The target was a HicB-like antitoxin domain-containing protein from the Terrabacteria group. Its site combined a helical face, bearing acidic and aromatic side chains, with neighbouring strands and loops. The binder was a 92-residue minibinder.

Target sequence: MTGSDNLRYSLWIRWSEEDQLYIVEVPELPGCKTHGKTYVEAVIQAQDAMDTWIYGHRALGYPIPQPDLYDATDHGPTSALRPAERRS

Starting binder sequence: MKKYNAVIIRMNSKKKSTIFKDLSLDELEKLFDEAFDEAFEHLGEPDYKLGLRFILDDGPVPYATSVSGASEKEIEVAKRDFKKKIRELRKQ

All structures and binding outcomes were computed, not measured. Every mutation was in the binder, and each variant was built from and compared with the reference, the best design up to that point.

The first variant, Gly51→Arg/Arg53→Met, altered the third strand. Gly51 had grazed target Thr52, while Arg53 had lain against target Thr52, Trp53, Gly56 and His57, hydrogen-bonding to Trp53 and His57. Here the mutations greatly raised predicted binding, and the variant became the reference. Arg51 hydrogen-bonded to target Thr52 and the Asp48 backbone, and Met53 kept the packing without the hydrogen bonds. Plausibly, arginine filled a gap beside an acidic residue while methionine suited a largely nonpolar patch.

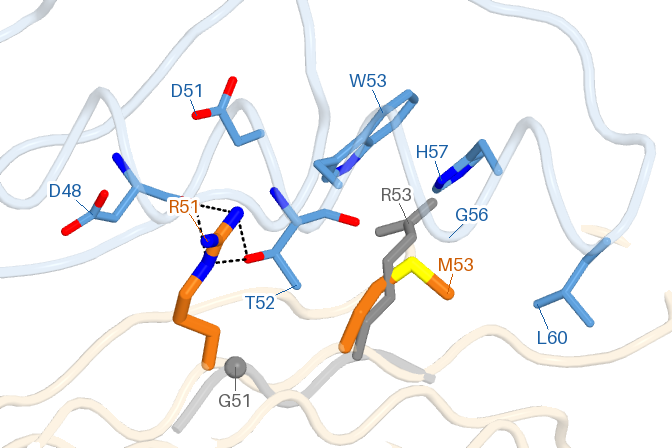
Gly51→Arg and Arg53→Met near target Asp48, Thr52, Trp53 and His57, with old side chains in gray, new ones in orange and target residues in blue. The close-ups each come from a single predicted structure, whose polar contacts are dashed; the text goes by what most predictions agree on, which may be fewer bonds.

In Arg51→Lys/Ile55→Tyr, lysine replaced the arginine bonded to target Asp48 and Thr52, and tyrosine a third-strand isoleucine resting on target His57 and Tyr62. The predicted effect on affinity was strongly detrimental. No reliable bound arrangement emerged, so contacts offered no explanation, although a rigid ring may have fitted poorly at position 55.

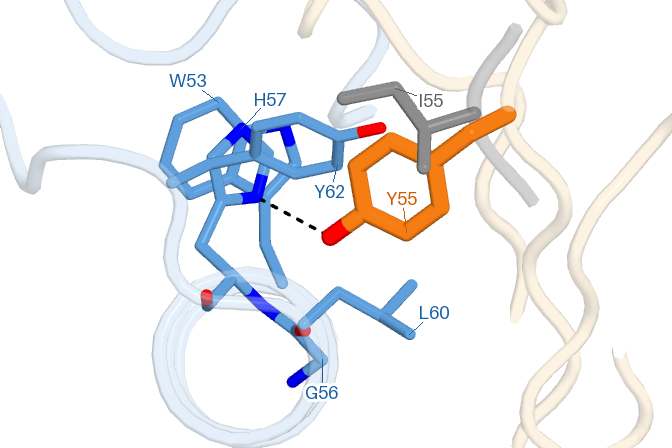
Ile55→Tyr near target His57, Leu60 and Tyr62.

Asn5→Leu/Ser66→Arg/Ser68→Thr changed the first and fourth strands. Asn5 had touched target Leu60, and Ser68 had brushed target Gln45. Ser66 had sat against target Asp48 and Ala49, with backbone hydrogen bonds to Thr34 and Gln45. With these mutations made, the binder was expected to bind far worse. Leu5 and Thr68 kept similar contacts. Arg66 formed a salt bridge with target Asp48 but lost Thr34 and Ala49, suggesting that it was too long for this close approach.

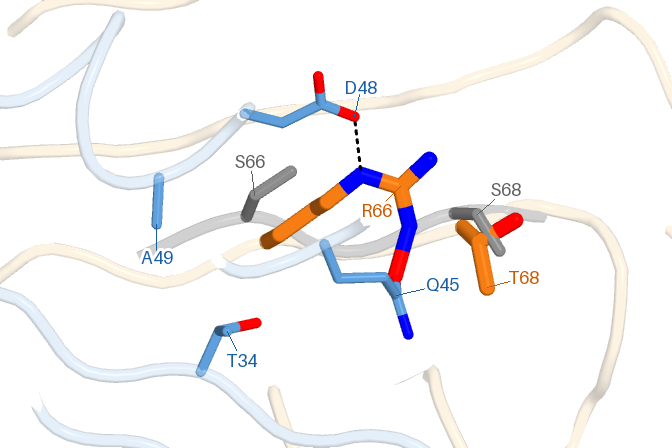
Ser66→Arg and Ser68→Thr near target Thr34, Gln45, Asp48 and Ala49.

Arg51→Lys/Val61→Ala/Lys73→Arg combined the same lysine substitution beside target Asp48 and Thr52 with changes to loop residue Val61, which had touched target Pro30, and second-helix Lys73, which had touched target Asp19. With these, modelled binding came out about equal to the reference, which was retained. Lys51 kept the packing but not the hydrogen bonds, Ala61 lost contact, and Arg73 bonded to the target Asp19 backbone. Gains and losses may have cancelled. The tolerance of Lys51 here cast suspicion on Tyr55 in the earlier pair.

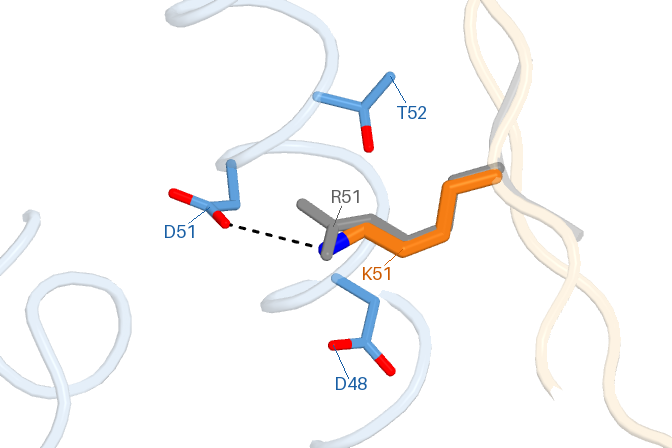
Arg51→Lys near target Asp48, Asp51 and Thr52.

The Ile9→Tyr/Arg80→His variant replaced a first-strand residue skimming target Thr52 and Tyr55 and a second-helix residue salt-bridged to target Asp19. It was predicted to be the weaker binder. Neither new side chain held a steady contact. Histidine, shorter and mostly neutral, was probably a poor substitute for arginine opposite the carboxylate.

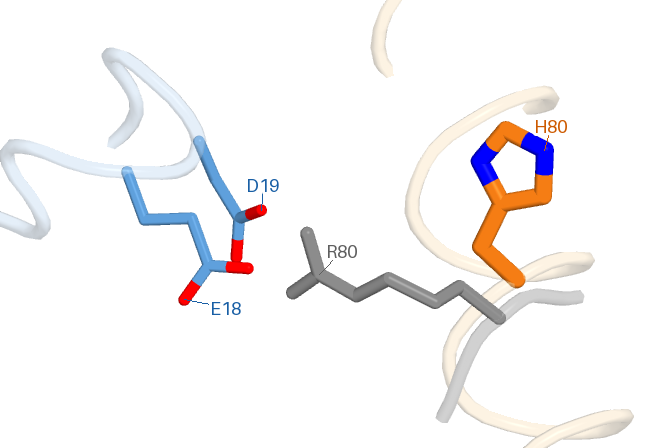
Arg80→His near target Glu18 and Asp19.

Ile55→Ser/Ala78→Leu shrank the residue lying on target His57 and Tyr62 and enlarged a second-helix residue at the fringe of target His35. Here the mutations lowered predicted binding. Leu78 packed against target His35, but Ser55 kept only Tyr62. A small polar side chain probably covered this aromatic patch less well.

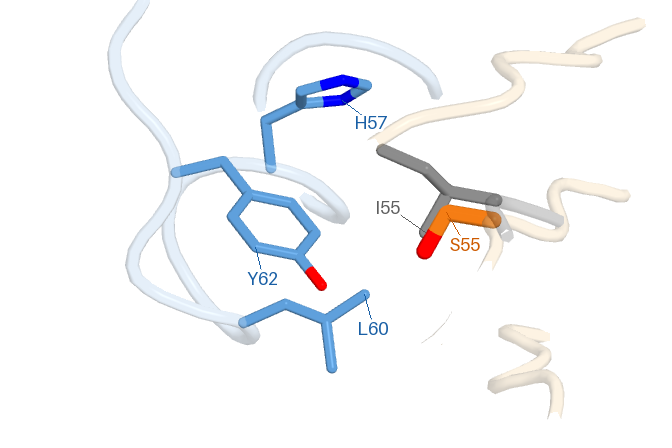
Ile55→Ser near target His57, Leu60 and Tyr62.

Ile9→Tyr/Val77→His paired the tyrosine near target Thr52 and Tyr55 with replacement of a second-helix valine nestled among target Asp19, Leu21 and His35. The computed effect on affinity was highly detrimental. Tyr9 met target Tyr55, whereas His77 lost Leu21. A polar ring may have suited this spot less than a compact hydrophobic group, although Tyr9 could have contributed.

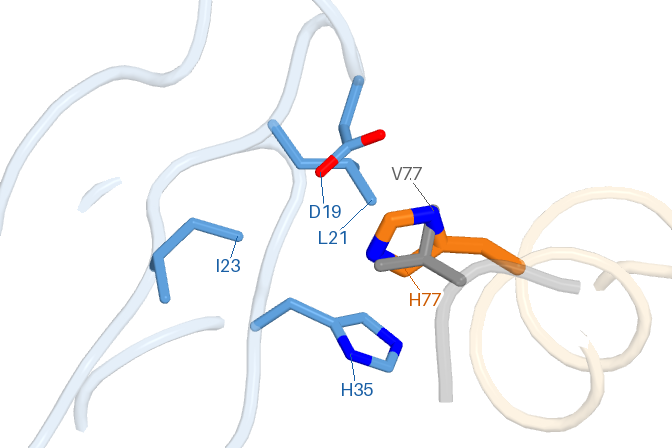
Val77→His near target Asp19, Leu21 and His35.

Lys73→Asn/Glu74→Trp/Arg80→Asp remodelled the second helix. Lys73 and Arg80 had engaged target Asp19. Glu74 had touched target Leu21 and bonded to the Lys37 backbone, close to the like-charged Glu41. If so mutated, the binder was predicted to bind much worse. Trp74 spread across target Leu21, Ile23 and His35, and Asn73 bonded to the Asp19 backbone, but Asp80 made no lasting contact. Removing positive charge and adding negative charge near an acidic loop probably outweighed the new packing.

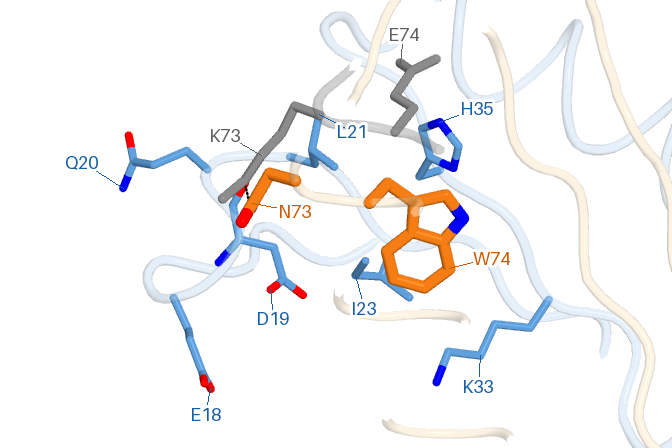
Lys73→Asn and Glu74→Trp near target Asp19, Leu21, Ile23 and His35.

Asn5→Gln/Glu74→Lys lengthened the residue on target Leu60 and reversed the charge near target Leu21, Lys37 and Glu41. With these mutations, predicted binding came out weaker than for the reference. Gln5 still touched target Leu60, while Lys74 engaged His35 and gave up Leu21 and Lys37. Any relief of repulsion from target Glu41 apparently failed to compensate.

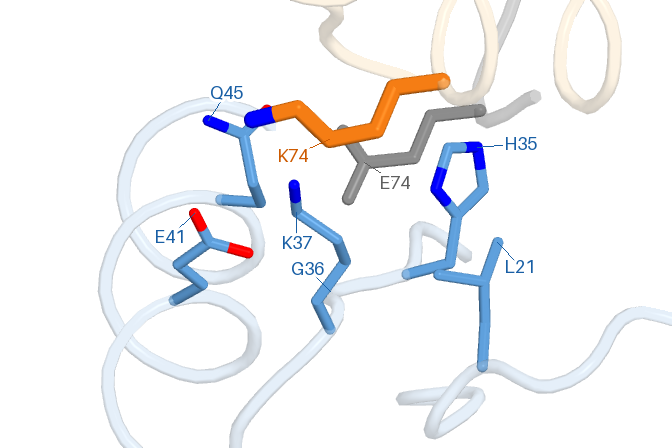
Glu74→Lys near target Leu21, His35, Lys37 and Glu41.

The Val77→Asn/Ala78→Gln variant placed amides where valine had contacted target Asp19, Leu21 and His35 and alanine had grazed His35. In the model it was by far the weaker binder. Gln78 hydrogen-bonded to target His35, but Asn77 only brushed Asp19. As with histidine, a polar residue at position 77 lost target Leu21, suggesting that this hydrophobic contact mattered.

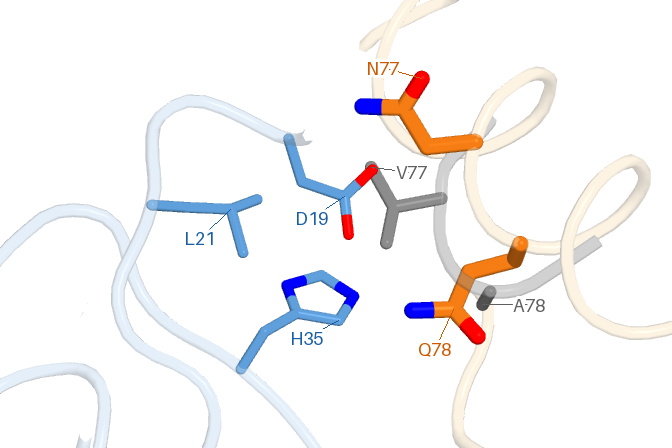
Val77→Asn and Ala78→Gln near target Asp19, Leu21 and His35.

In Ala64→Tyr/Glu74→Val, the fourth-strand alanine had touched target Trp53 and paired its backbone with Gly31 and Lys33, and the glutamate had contacted target Leu21 and Lys37. Here the mutations reduced computed binding. Tyr64 reached target Cys32, Ala49 and Thr52 but lost Trp53 and the backbone pairing, while Val74 kept only Leu21. The ring may have been too large, or the glutamate's hydrogen bond may have been missed.

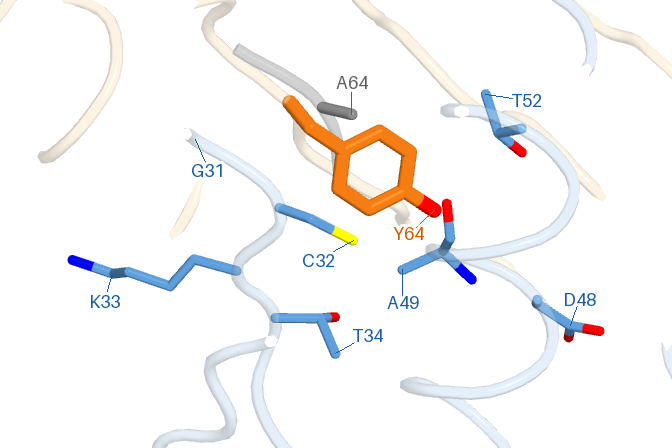
Ala64→Tyr near target Cys32, Lys33, Ala49 and Thr52.

Asn12→Phe/Ile55→Met/Asp57→Glu changed a loop residue with no regular target contact, the isoleucine on target His57 and Tyr62, and a loop aspartate hydrogen-bonded to that tyrosine. The expected effect on affinity was beneficial, and the variant became the reference. Met55 added target Leu60 to its contacts, Glu57 bonded to Tyr62 through its backbone, and Phe12 stayed unengaged. A flexible hydrophobic chain may have followed this surface better, although no mutation was tested alone.

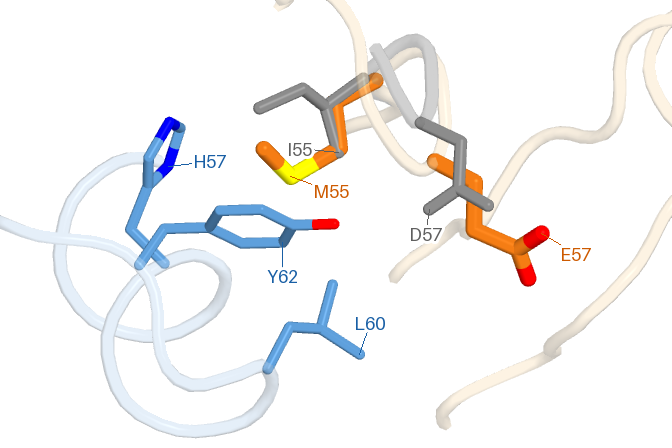
Ile55→Met and Asp57→Glu near target His57, Leu60 and Tyr62.

Leu52→Asn/Met53→Gln/Pro62→Asp introduced polar residues into the third strand and following loop. Leu52 had skimmed target Thr52, Met53 had covered target Thr52, Trp53 and Gly56, and Pro62 had rested on target Pro30, Trp53 and His57. With these substitutions made, the binder was expected to bind far worse. The complex could not be modelled with confidence. Loss of nonpolar cover around target Trp53 was a plausible cause, as was disruption of the binder's fold.

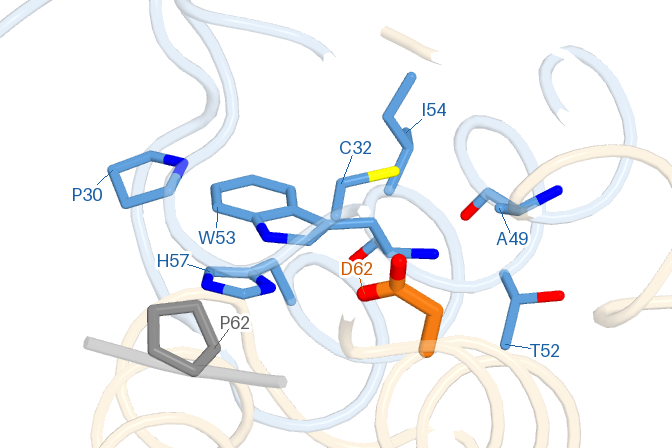
Pro62→Asp near target Pro30, Trp53 and His57, with the variant superposed on the reference pose.

Pro60→Asn/Val67→Leu replaced a loop proline lacking steady contacts and a fourth-strand valine marginally touching target Gln45. With these, predicted binding came out stronger than for the reference, and both were carried forward. Asn60 remained unengaged and Leu67 only grazed target His35 and Gln45, which explained little. However, the backbones of binder Gly59 and Ser68 gained hydrogen bonds to target His57 and Gln45, respectively, suggesting an indirect adjustment of fit.

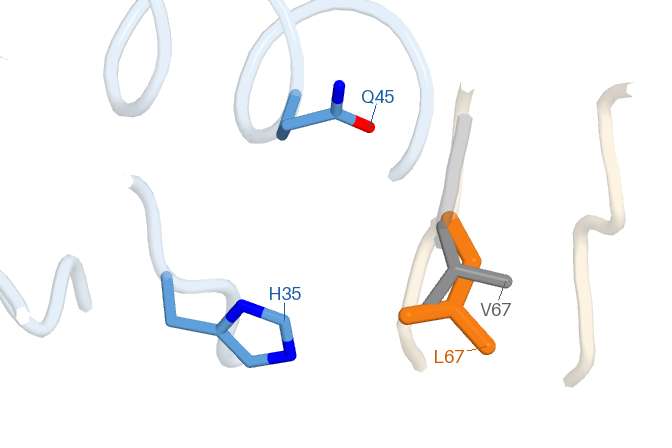
Val67→Leu near target His35 and Gln45.

The Ala64→Leu/Ser66→Ala/Lys73→Arg variant altered the alanine paired with target Gly31 and Lys33, the serine contacting target Gln45, Asp48 and Ala49, and the lysine on target Asp19. It was predicted to be the stronger binder and became the reference. Leu64 traded the backbone pairing for packing against target Cys32, Ala49 and Trp53. Ala66 made a backbone hydrogen bond to target Thr34, and Arg73 formed a salt bridge with Asp19 and bonded to the Glu18 and Asp19 backbones. Leucine may have filled a space too tight for tyrosine, but individual contributions were unresolved.

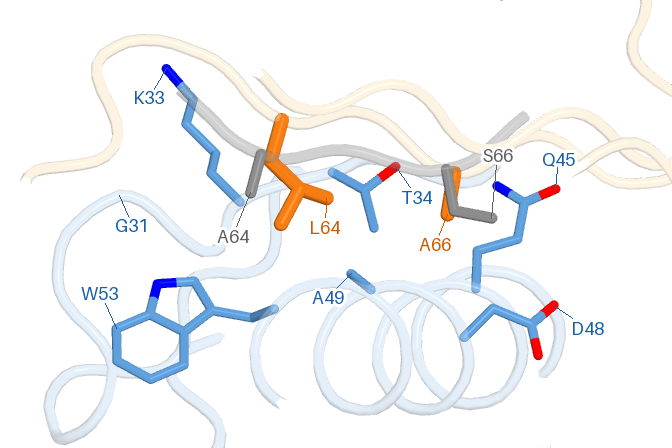
Ala64→Leu and Ser66→Ala near target Thr34, Asp48, Ala49 and Trp53.

Lys15→His/Ala78→Arg changed a loop residue without steady contacts and the alanine bordering target His35. Here the mutations lowered predicted binding. His15 remained unengaged. Arg78 hydrogen-bonded to target Thr34 and His35, but binder Glu74 lost its hold on His35, so the arginine may have displaced a useful contact.

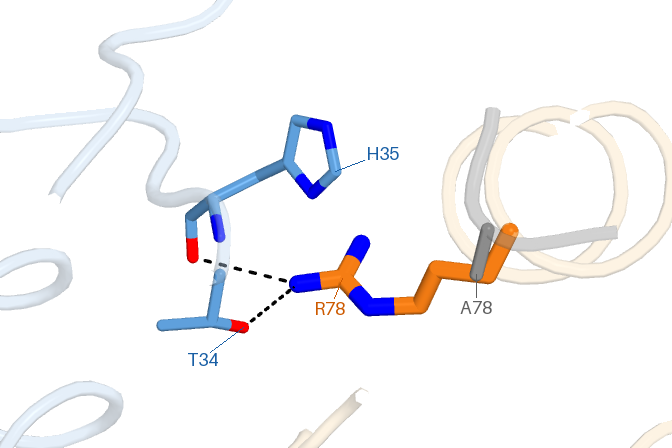
Ala78→Arg near target Thr34 and His35.

Lys15→Met/Glu57→Asn neutralised the same lysine and the glutamate whose backbone had bonded to target Tyr62. The modelled effect on affinity was severely detrimental. No dependable complex was obtained, and the earlier contacts did not explain why, since neither side chain had a clear role at the interface.

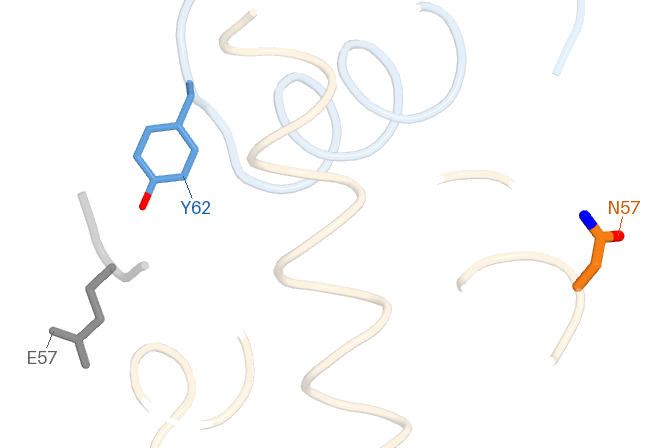
Glu57→Asn near target Tyr62, with the variant superposed on the reference pose.

The best design overall carried Asn12→Phe/Gly51→Arg/Arg53→Met/Ile55→Met/Asp57→Glu/Pro60→Asn/Ala64→Leu/Ser66→Ala/Val67→Leu/Lys73→Arg. It had a confidently modelled interface and was predicted to bind far better than the starting design.

Final binder sequence: MKKYNAVIIRMFSKKKSTIFKDLSLDELEKLFDEAFDEAFEHLGEPDYKLRLMFMLEDGNVPYLTALSGASEREIEVAKRDFKKKIRELRKQ

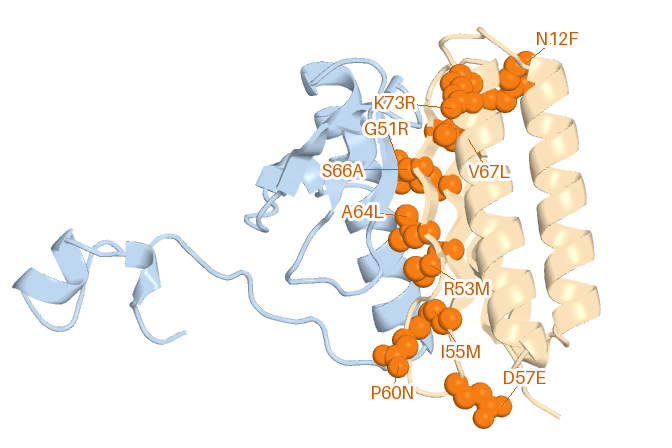
The whole final complex, with the target in pale blue, the binder in pale orange and side chains that differ from the start as orange spheres.

Because mutations always came in groups, the preferences at single positions remained inferences. The predictions favored aliphatic or methionine side chains on the target's nonpolar surfaces: binder Met53 on Thr52 and Trp53, Met55 on His57, Leu60 and Tyr62, Leu64 on Cys32, Ala49 and Trp53, and Val77 on Leu21 and His35. They favored positive charge opposite the target's acidic residues, with binder Lys49 and Arg51 facing Asp48, and Arg73 and Arg80 facing Asp19. They also favored small residues at binder positions 66 and 78, an acidic residue at 57, and retention of Glu74 despite nearby target Glu41. Predicted binding fell in variants with tyrosine at binder positions 9, 55 or 64, arginine at 66, polar replacements for Met53, Ile55, Pro62 or Val77, or loss of the charge at 80, and new hydrogen bonds often failed to make up for lost packing.